# A nanobody against a mycobacterial carboxymuconolactone decarboxylase family protein

A lysine stands out from one helix of this carboxymuconolactone decarboxylase family protein from Mycobacterium sp., offering both a positive charge and a long hydrocarbon stem. The starting nanobody met it with an aspartate and a phenylalanine, neighbours in its CDR3 loop.

Target: MARTPLGTISEYTRHGDNPTPPNLALSIGHPTALADANLALFGCLARGDVSARFRKLATLSVAAVLRNGYEWGHHAPTAAGVGISKKCVDAIRNGERGVLDDSDQLIVDYAAAVERQDVSDDLWRRISAELTVPQQVQLTTLSALYGFYSRIQVALQVDQDLGYDSEF

Starting nanobody: EVQLVESGGGLVQPGGSLRLSCAASGFTVGDAEMSWVRQAPGKGLEWVSYIEPNDDTTNYADSVKGRFTISRDNSKNTLYLQMNSLRAEDTASYYCARGFDIPLGFGVWGQGTLVTVSS

Here is the predicted structure of the unmutated complex.
């Protein structure tokens, strides 16, 4: 049961009978400006230099580390949209190695290490060989941001959205 | 101002076809991640299709793969969804959206266009 009532978000474009914004977005809408600022931050990363595929891998990785059912329910079903197979999604969920290709596994490992605050020099060397400086900063920020949202979701007991699975 | 406007919905018989259009303004559709999503009555949002910026790489939900085709025409700044072999379970409001997944939901999407598949 959510600890706080749903608030508002103004930058989320709505016309007619468009779907309701996600509960996470509404939960941080006390005040509206707080939700708007968070959407703007995420939007900057979404339009940045890190591919949708790498962003999804990082999102799933952090959600798996935290065993976060809210984020998993939103993000796992859409992995196919960036070519991540069910088999690969399951491997990320279960921490199974040897399923993802080397490039994808590197992103998953890096995002998990960011969440655990345990990025080794070797892992950094591998990431910095693959990504430009803007991509390095953006991927790191995105990985940390999912940890940030997870802590809010847990503390406020944000309810899962209608039609989404709540189980990790 | 960034704006998306969907059109092309309507009533169609099972097995029929429709083409949905999504006219974009305020940004270049070819430079953006673009998605189609749908919401059936009383259900949550279901992602349908995605097209990558700057090339023709596309992906589809298993439920529509082989029947639906996402495309874009950059000269008209318009995204399309060609829907063939329609089934009753395809009945939904269809939305185009800029982006692919965000923790706060889609930041930009249109008002939707209703597709009803019924005899």
């Amino acid at each position: 049961m959510a600890r706080t009532p749903l608030g508002t978000i103004s930058e989320y474009t709505r016309h007619g009978d468009n779907p309701t914004p996600p509960n996470l977005a509404l939960s941080i809408g006390h005040p509206t400006a707080l939700a708007d600022a968070n959407l703007a931050l995420f939007g900057c990363l979404a339009r940045g230099d890190v591919s949708a595929r790498f962003r999804k891998l990082a999102t799933l990785s952090v959600a798996a580390v935290l065993r976060n059912g809210y984020e998993w329910g939103h993000h796992a079903p859409t992995a196919a949209g960036v070519g991540i197979s069910k088999k690969c999604v399951d491997a990320i969920r279960n921490g199974e190695r040897g399923v993802l290709d080397d490039s994808d596994q590197l992103i998953v490992d890096y995002a998990a290490a960011v969440e655990r605050q345990d990025v080794s020099d070797d892992l950094w060397r591998r990431i910095s060989a693959e990504l430009t400086v803007p991509q390095q900063v953006q991927l790191t920020t995105l990985s940390a941001l999912y940890g940030f949202y997870s802590r809010i979701q847990v503390a406020l007991q944000v309810d899962q959205d209608l039609g989404y699975d709540s189980e990790f | 101002e960034v704006q998306l406007v969907e059109s092309g919905g309507g009533l169609v018989q099972p097995g029929g076809s429709l083409r949905l259009s999504c006219a974009a303004s305020g940004f270049t559709v070819g430079d953006a991640e673009m998605s189609w999503v749908r919401q059936a009555p009383g259900k949550g949002l279901e992602w349908v299709s995605y097209i990558e910026p700057n090339d023709d790489t596309t992906n589809y939900a298993d439920s529509v793969k082989g029947r639906f085709t996402i495309s874009r025409d950059n000269s008209k700044n318009t995204l399309y969804l060609q829907m063939n072999s329609l089934r009753a379970e395809d009945t939904a409001s269809y939305y185009c959206a800029r982006g692919f997944d965000i923790p706060l939901g889609f930041g930009v999407w249109g008002q939707g266009t209703l597709v009803t598949v019924s005899s």

All structures were predicted, and each mutation's effect was inferred from the modelled interface, not measured. Numbering is sequential along each chain, without an antibody scheme. Each candidate was made from, and compared with, the best design so far, called the template.

## CDR3 and the target's nonpolar surfaces

F106V left computed binding about level. The binder's phenylalanine had only grazed target Y12, whereas valine packed against target L39, and binder D101 gained a hydrogen bond to target H75. These contacts brought no clear advantage, and the starting design remained the template.

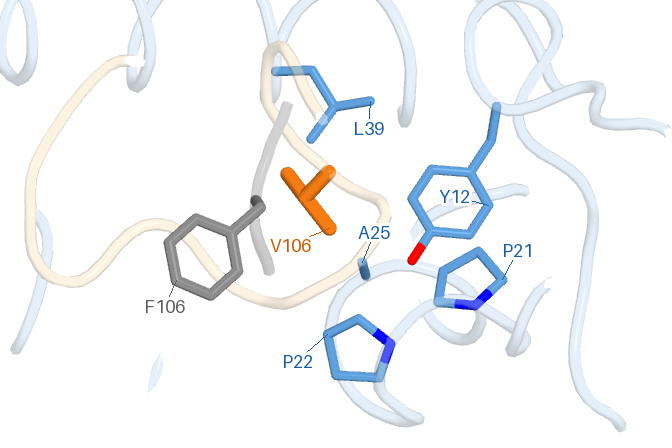
F106V near target Y12 and L39, with the old side chain gray, the new one orange and target residues blue. Dashes in these pictures mark polar contacts in a single prediction; some don't hold up in repeat predictions, and the text doesn't count them.

G105L+G107M also made little difference to computed binding. Leucine, replacing a glycine with no steady contact, packed on target Y12 and P22 and hydrogen-bonded to Y12 through its backbone. Methionine merely brushed Y12, while binder F106 settled against target L39 and F42. The added packing did not improve the prediction, and neither mutation was kept.

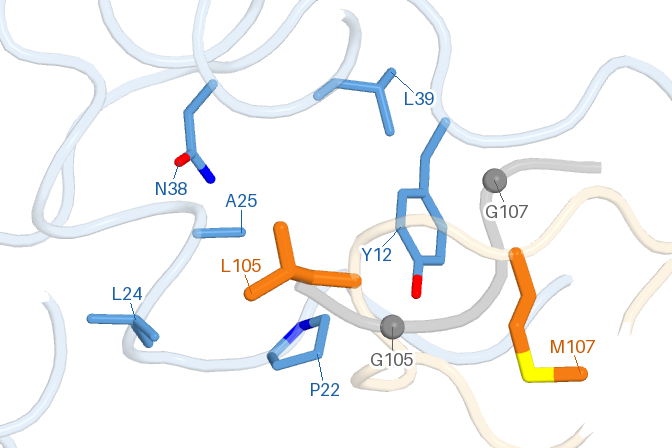
G105L+G107M near target Y12, P22 and L39.

With F100Q+G107F, computed binding went down. Binder F100 had lain across target A52, K56 (the lysine above), T78, G81 and V82. Glutamine hydrogen-bonded to K56 but packed only on V82, while the new F107 reached target L39 and G43. Lost nonpolar coverage at position 100 is a plausible cause, though the two mutations were not separated.

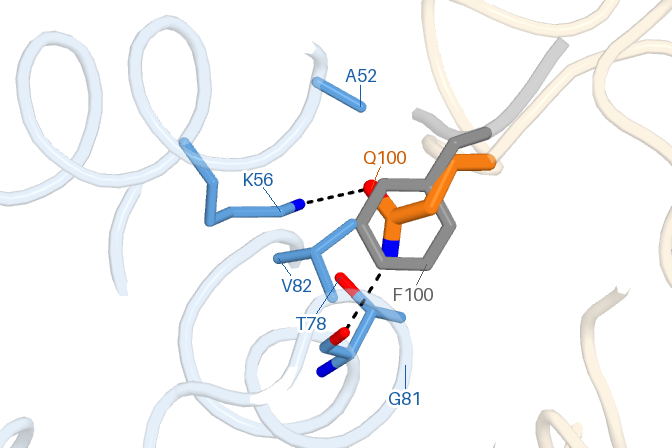
F100Q among target A52, K56, T78, G81 and V82.

Computed binding held steady with L104F. The binder's leucine had packed on target A25, and the ring extended this to L24, L39, F42 and Y149. This hydrophobic pocket apparently had room for a larger side chain without rewarding it, so leucine stayed.

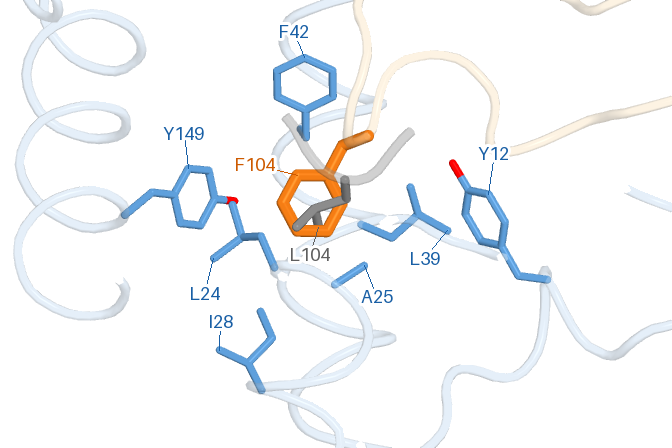
L104F beside target L24, A25, L39, F42 and Y149.

## Around target R55, K56 and G81

E33P sent computed binding sharply down. The CDR1 glutamate had formed a salt bridge with target R55, and without it the nanobody could not be placed confidently. Proline both removes the charge and constrains the backbone, and either could have been responsible.

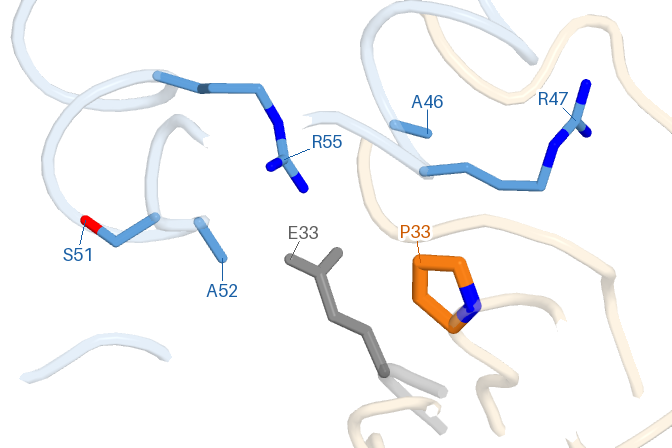
E33P near target A52 and R55.

For N59L+F100Y, computed binding fell steeply, leaving no reliable pose. In CDR2, N59 had packed on target G81 and hydrogen-bonded to its backbone, a bond that leucine's side chain cannot make. Tyrosine added a hydroxyl to a ring that had occupied a largely nonpolar patch. Either change, or both, may have been costly.

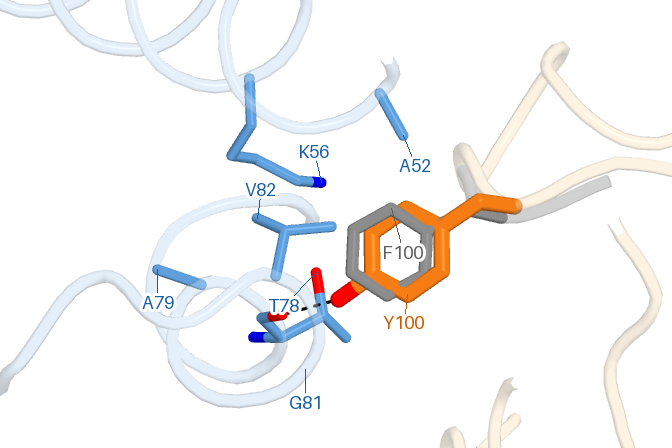
F100Y near target A52, K56, T78, G81 and V82.

Y50D likewise produced a large drop in computed binding, with no dependable placement. The binder's tyrosine had only skimmed target A52 and G81, so its contacts do not explain the loss. The ring may have supported neighbouring binder residues, or a charge may have been unwelcome there.

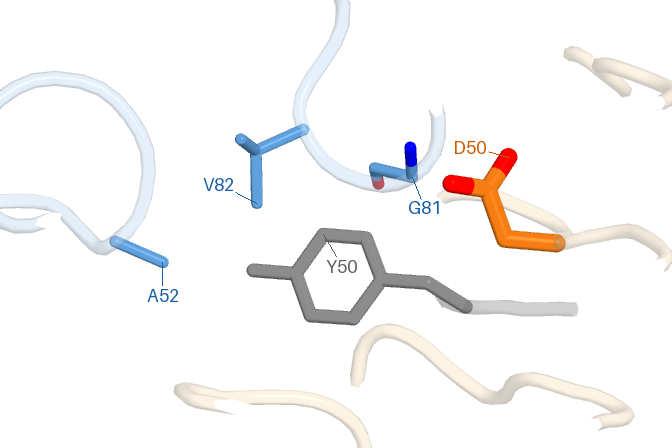
Y50D beside target A52, G81 and V82.

N59Q lowered computed binding. Glutamine still packed on target G81, and binder F106 picked up target F42, but the hydrogen bond to the G81 backbone disappeared. Since glutamine carries the same amide one carbon farther out, the result suggests that reach mattered as well as polarity.

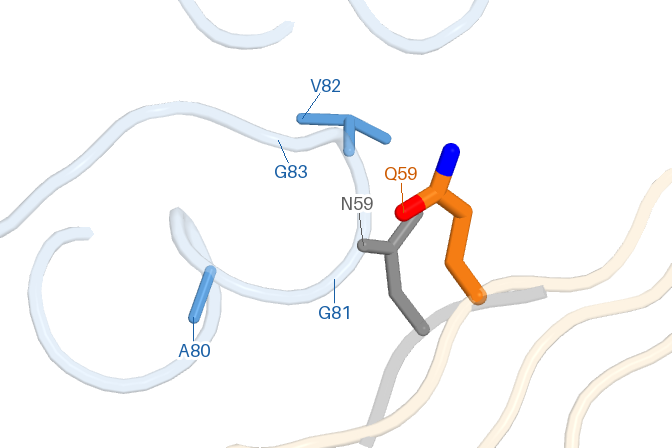
N59Q near target A80, G81 and V82.

Computed binding went far down with D101S, and the pose became uncertain. The binder's aspartate had formed a salt bridge with target K56 and packed on target H75. Serine is shorter and neutral, so it was probably a poor partner for the lysine.

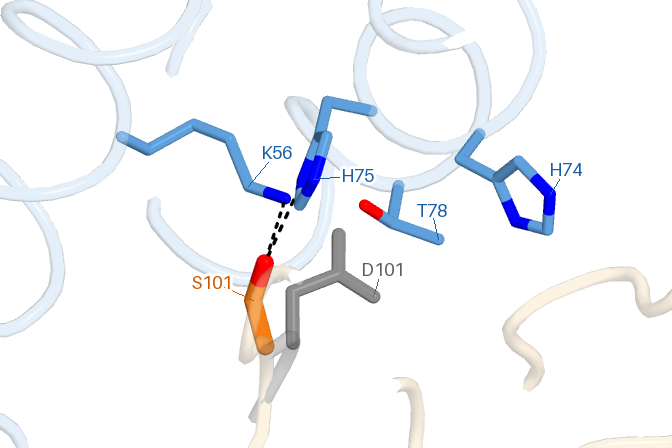
D101S near target K56 and H75.

F100M left computed binding essentially unchanged. Methionine preserved the packing on target T78, G81 and V82, lost that on A52 and K56, and made a backbone hydrogen bond to K56. A flexible hydrophobic chain could apparently stand in for the ring. Binder D101 also lost its salt bridge, a hint that the earlier D101S result reflected more than that bridge alone. The template was still the starting design.

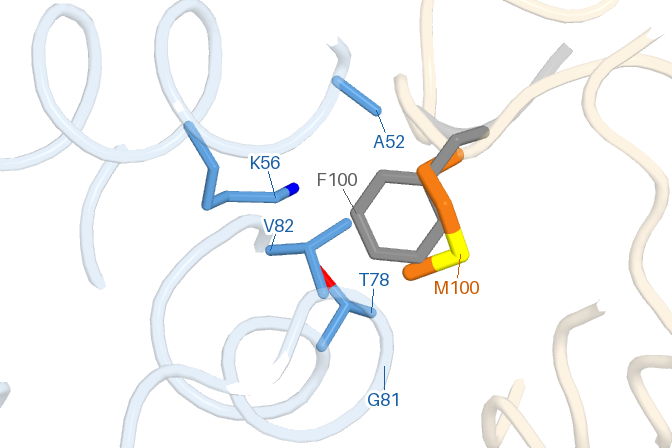
F100M among target K56, T78, G81 and V82.

## The CDR3 tip and the CDR2 edge

T58A+I102Y raised computed binding and became the template. Binder position 58 made no steady target contact before or after. At position 102, isoleucine had scarcely reached target H75, whereas tyrosine packed on target P22, H74 and Y164. Proline and aromatic rings make good partners for a flat side chain, so tyrosine is the likelier contributor, although neither mutation was tried alone.

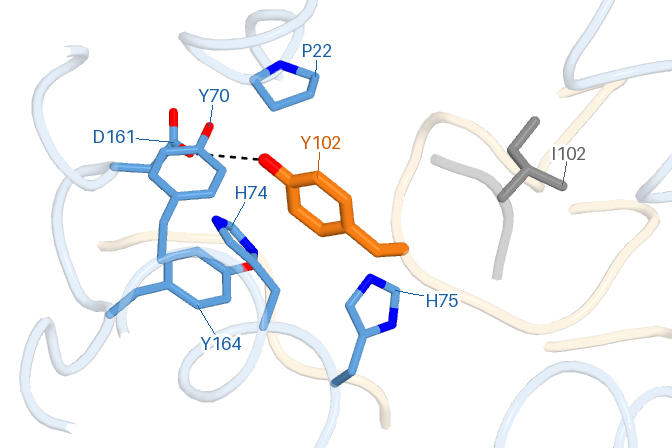
I102Y near target P22, H74, H75 and Y164, with the old binder overlaid on the new pose.

On this template, F100W+Y102F drove computed binding a long way down. Tryptophan touched the same target residues as F100 had, but F102 only grazed target H74 and H75, and binder Y50 lost the packing it had acquired on target V82. The missing hydroxyl may have helped seat the ring, or the bulkier tryptophan may have shifted the loop.

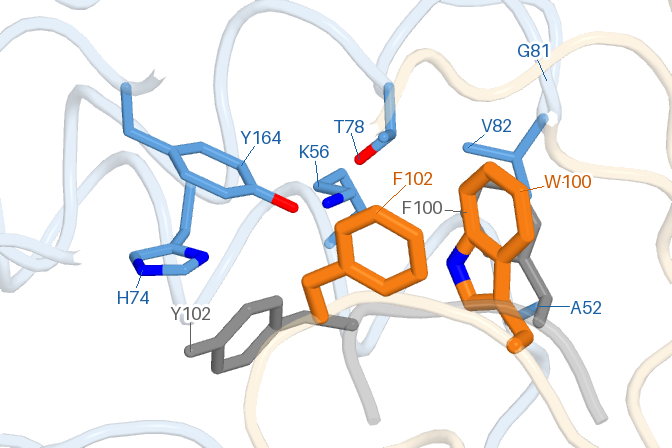
F100W+Y102F near target K56, H74, T78, V82 and Y164.

N59I brought a severe fall in computed binding and no trustworthy pose. Like leucine before it, isoleucine had no side-chain group to hydrogen-bond with the target's G81 backbone. Here the mutation stood alone, strengthening the case that this position needed asparagine's short amide.

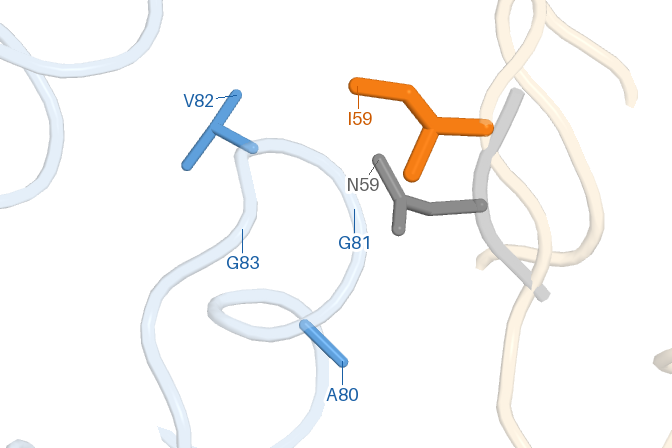
N59I near target A80, G81 and V82.

Computed binding declined with L104G. In the current template the binder's leucine packed on target F42 and Y149, while glycine offered just a backbone hydrogen bond to target H74. Emptying the pocket and loosening the loop could both have contributed.

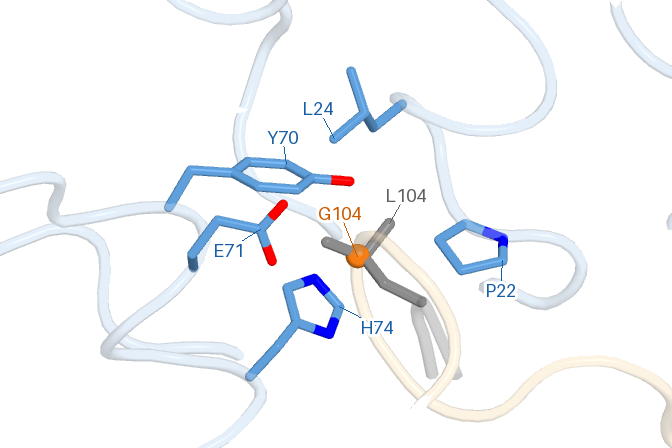
L104G near target P22, L24 and H74, with the old binder overlaid on the new pose.

L104I kept computed binding roughly where it was and was not adopted. Isoleucine retained target F42 and exchanged Y149 for P22, while binder Y50 slipped off target V82. Together with the phenylalanine and glycine results, this suggests that position 104 needed hydrophobic bulk more than a particular shape.

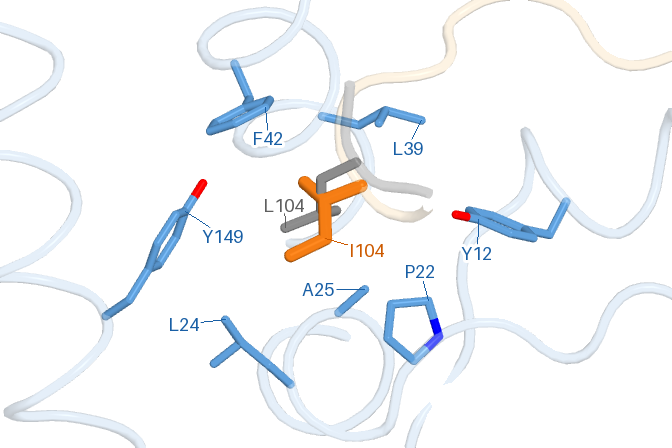
L104I beside target P22, F42 and Y149.

## The flanks of CDR3

Computed binding went up with G107D, which joined the template. Where glycine had no steady contact, aspartate packed on target L39 and G43 and formed a salt bridge with target R47. That arginine lay near binder R98, so the acid may also have eased repulsion between like charges. The framework gained hydrogen bonds too, from binder Q39 to target T20 and from binder W109 to target Y12 and, through the backbone, E11.

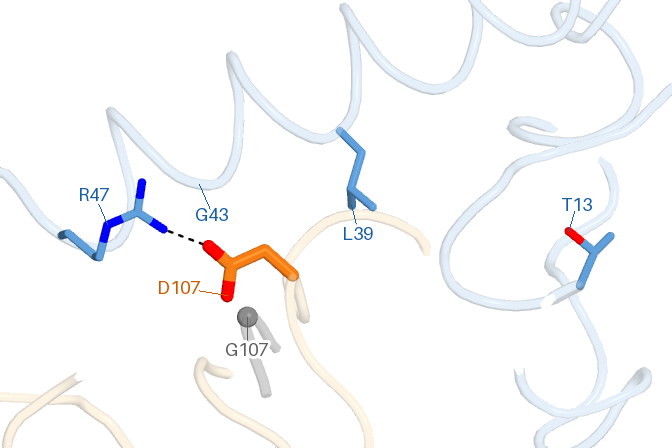
G107D beside target L39, G43 and R47.

N59Q+P103L took computed binding down heavily. Glutamine again touched target G81 without the hydrogen bond. Binder P103 had packed on target P22 and H74, and leucine kept H74 but traded P22 for L24, Y70, Y146 and Y149. Binder W109 lost its backbone bond to target E11. N59Q had already been unfavourable alone, and removing proline's rigidity may have added to the cost.

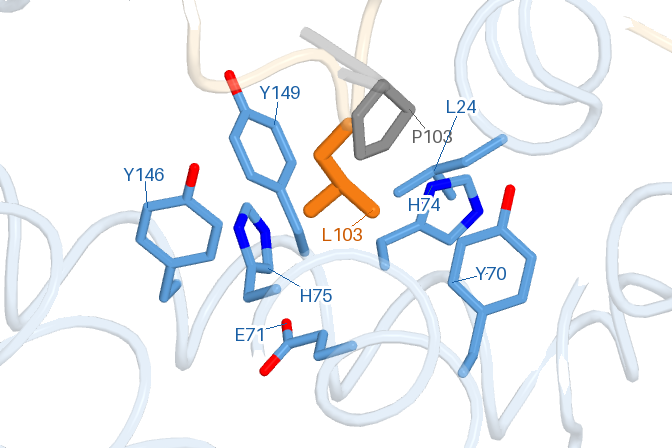
P103L among target L24, Y70, H74, Y146 and Y149.

## The assembled interface

The best design carried T58A+I102Y+G107D. Its computed binding was far above that of the start, though the predicted interface was only moderately confident.

Final nanobody: EVQLVESGGGLVQPGGSLRLSCAASGFTVGDAEMSWVRQAPGKGLEWVSYIEPNDDTANYADSVKGRFTISRDNSKNTLYLQMNSLRAEDTASYYCARGFDYPLGFDVWGQGTLVTVSS

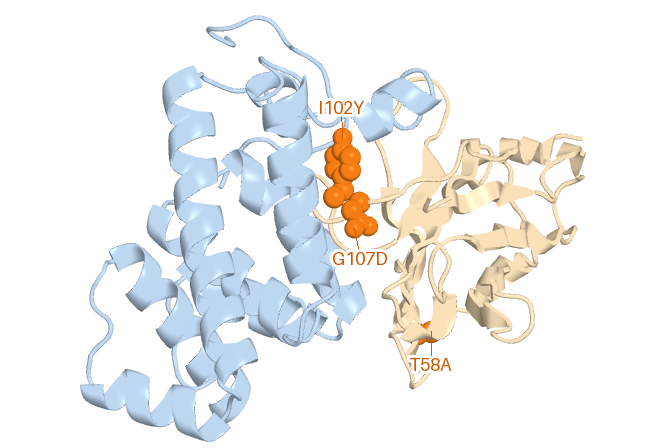
The final complex, with the target pale blue, the binder pale orange and side chains that differ from the start as orange spheres.

For this target, the predictions favoured acids at binder positions 33, 101 and 107, facing target R55, K56 and R47 respectively. They favoured asparagine at 59 against the target's G81 backbone, and tyrosine retained at 50. Within CDR3, they favoured phenylalanine or methionine at 100 over target T78, G81 and V82, tyrosine at 102 against target P22, H74 and Y164, and a sizeable hydrophobic residue at 104 beside target F42.

They argued against replacing those acids, lengthening the amide at 59 or making that position nonpolar, putting aspartate at 50, and stripping the side chain from 104. Glutamine, tyrosine or tryptophan at 100, phenylalanine at 102 and leucine at 103 also warrant caution, though each appeared only alongside another mutation. Extra hydrophobic contact at positions 104 to 106 was not in itself enough to raise computed binding.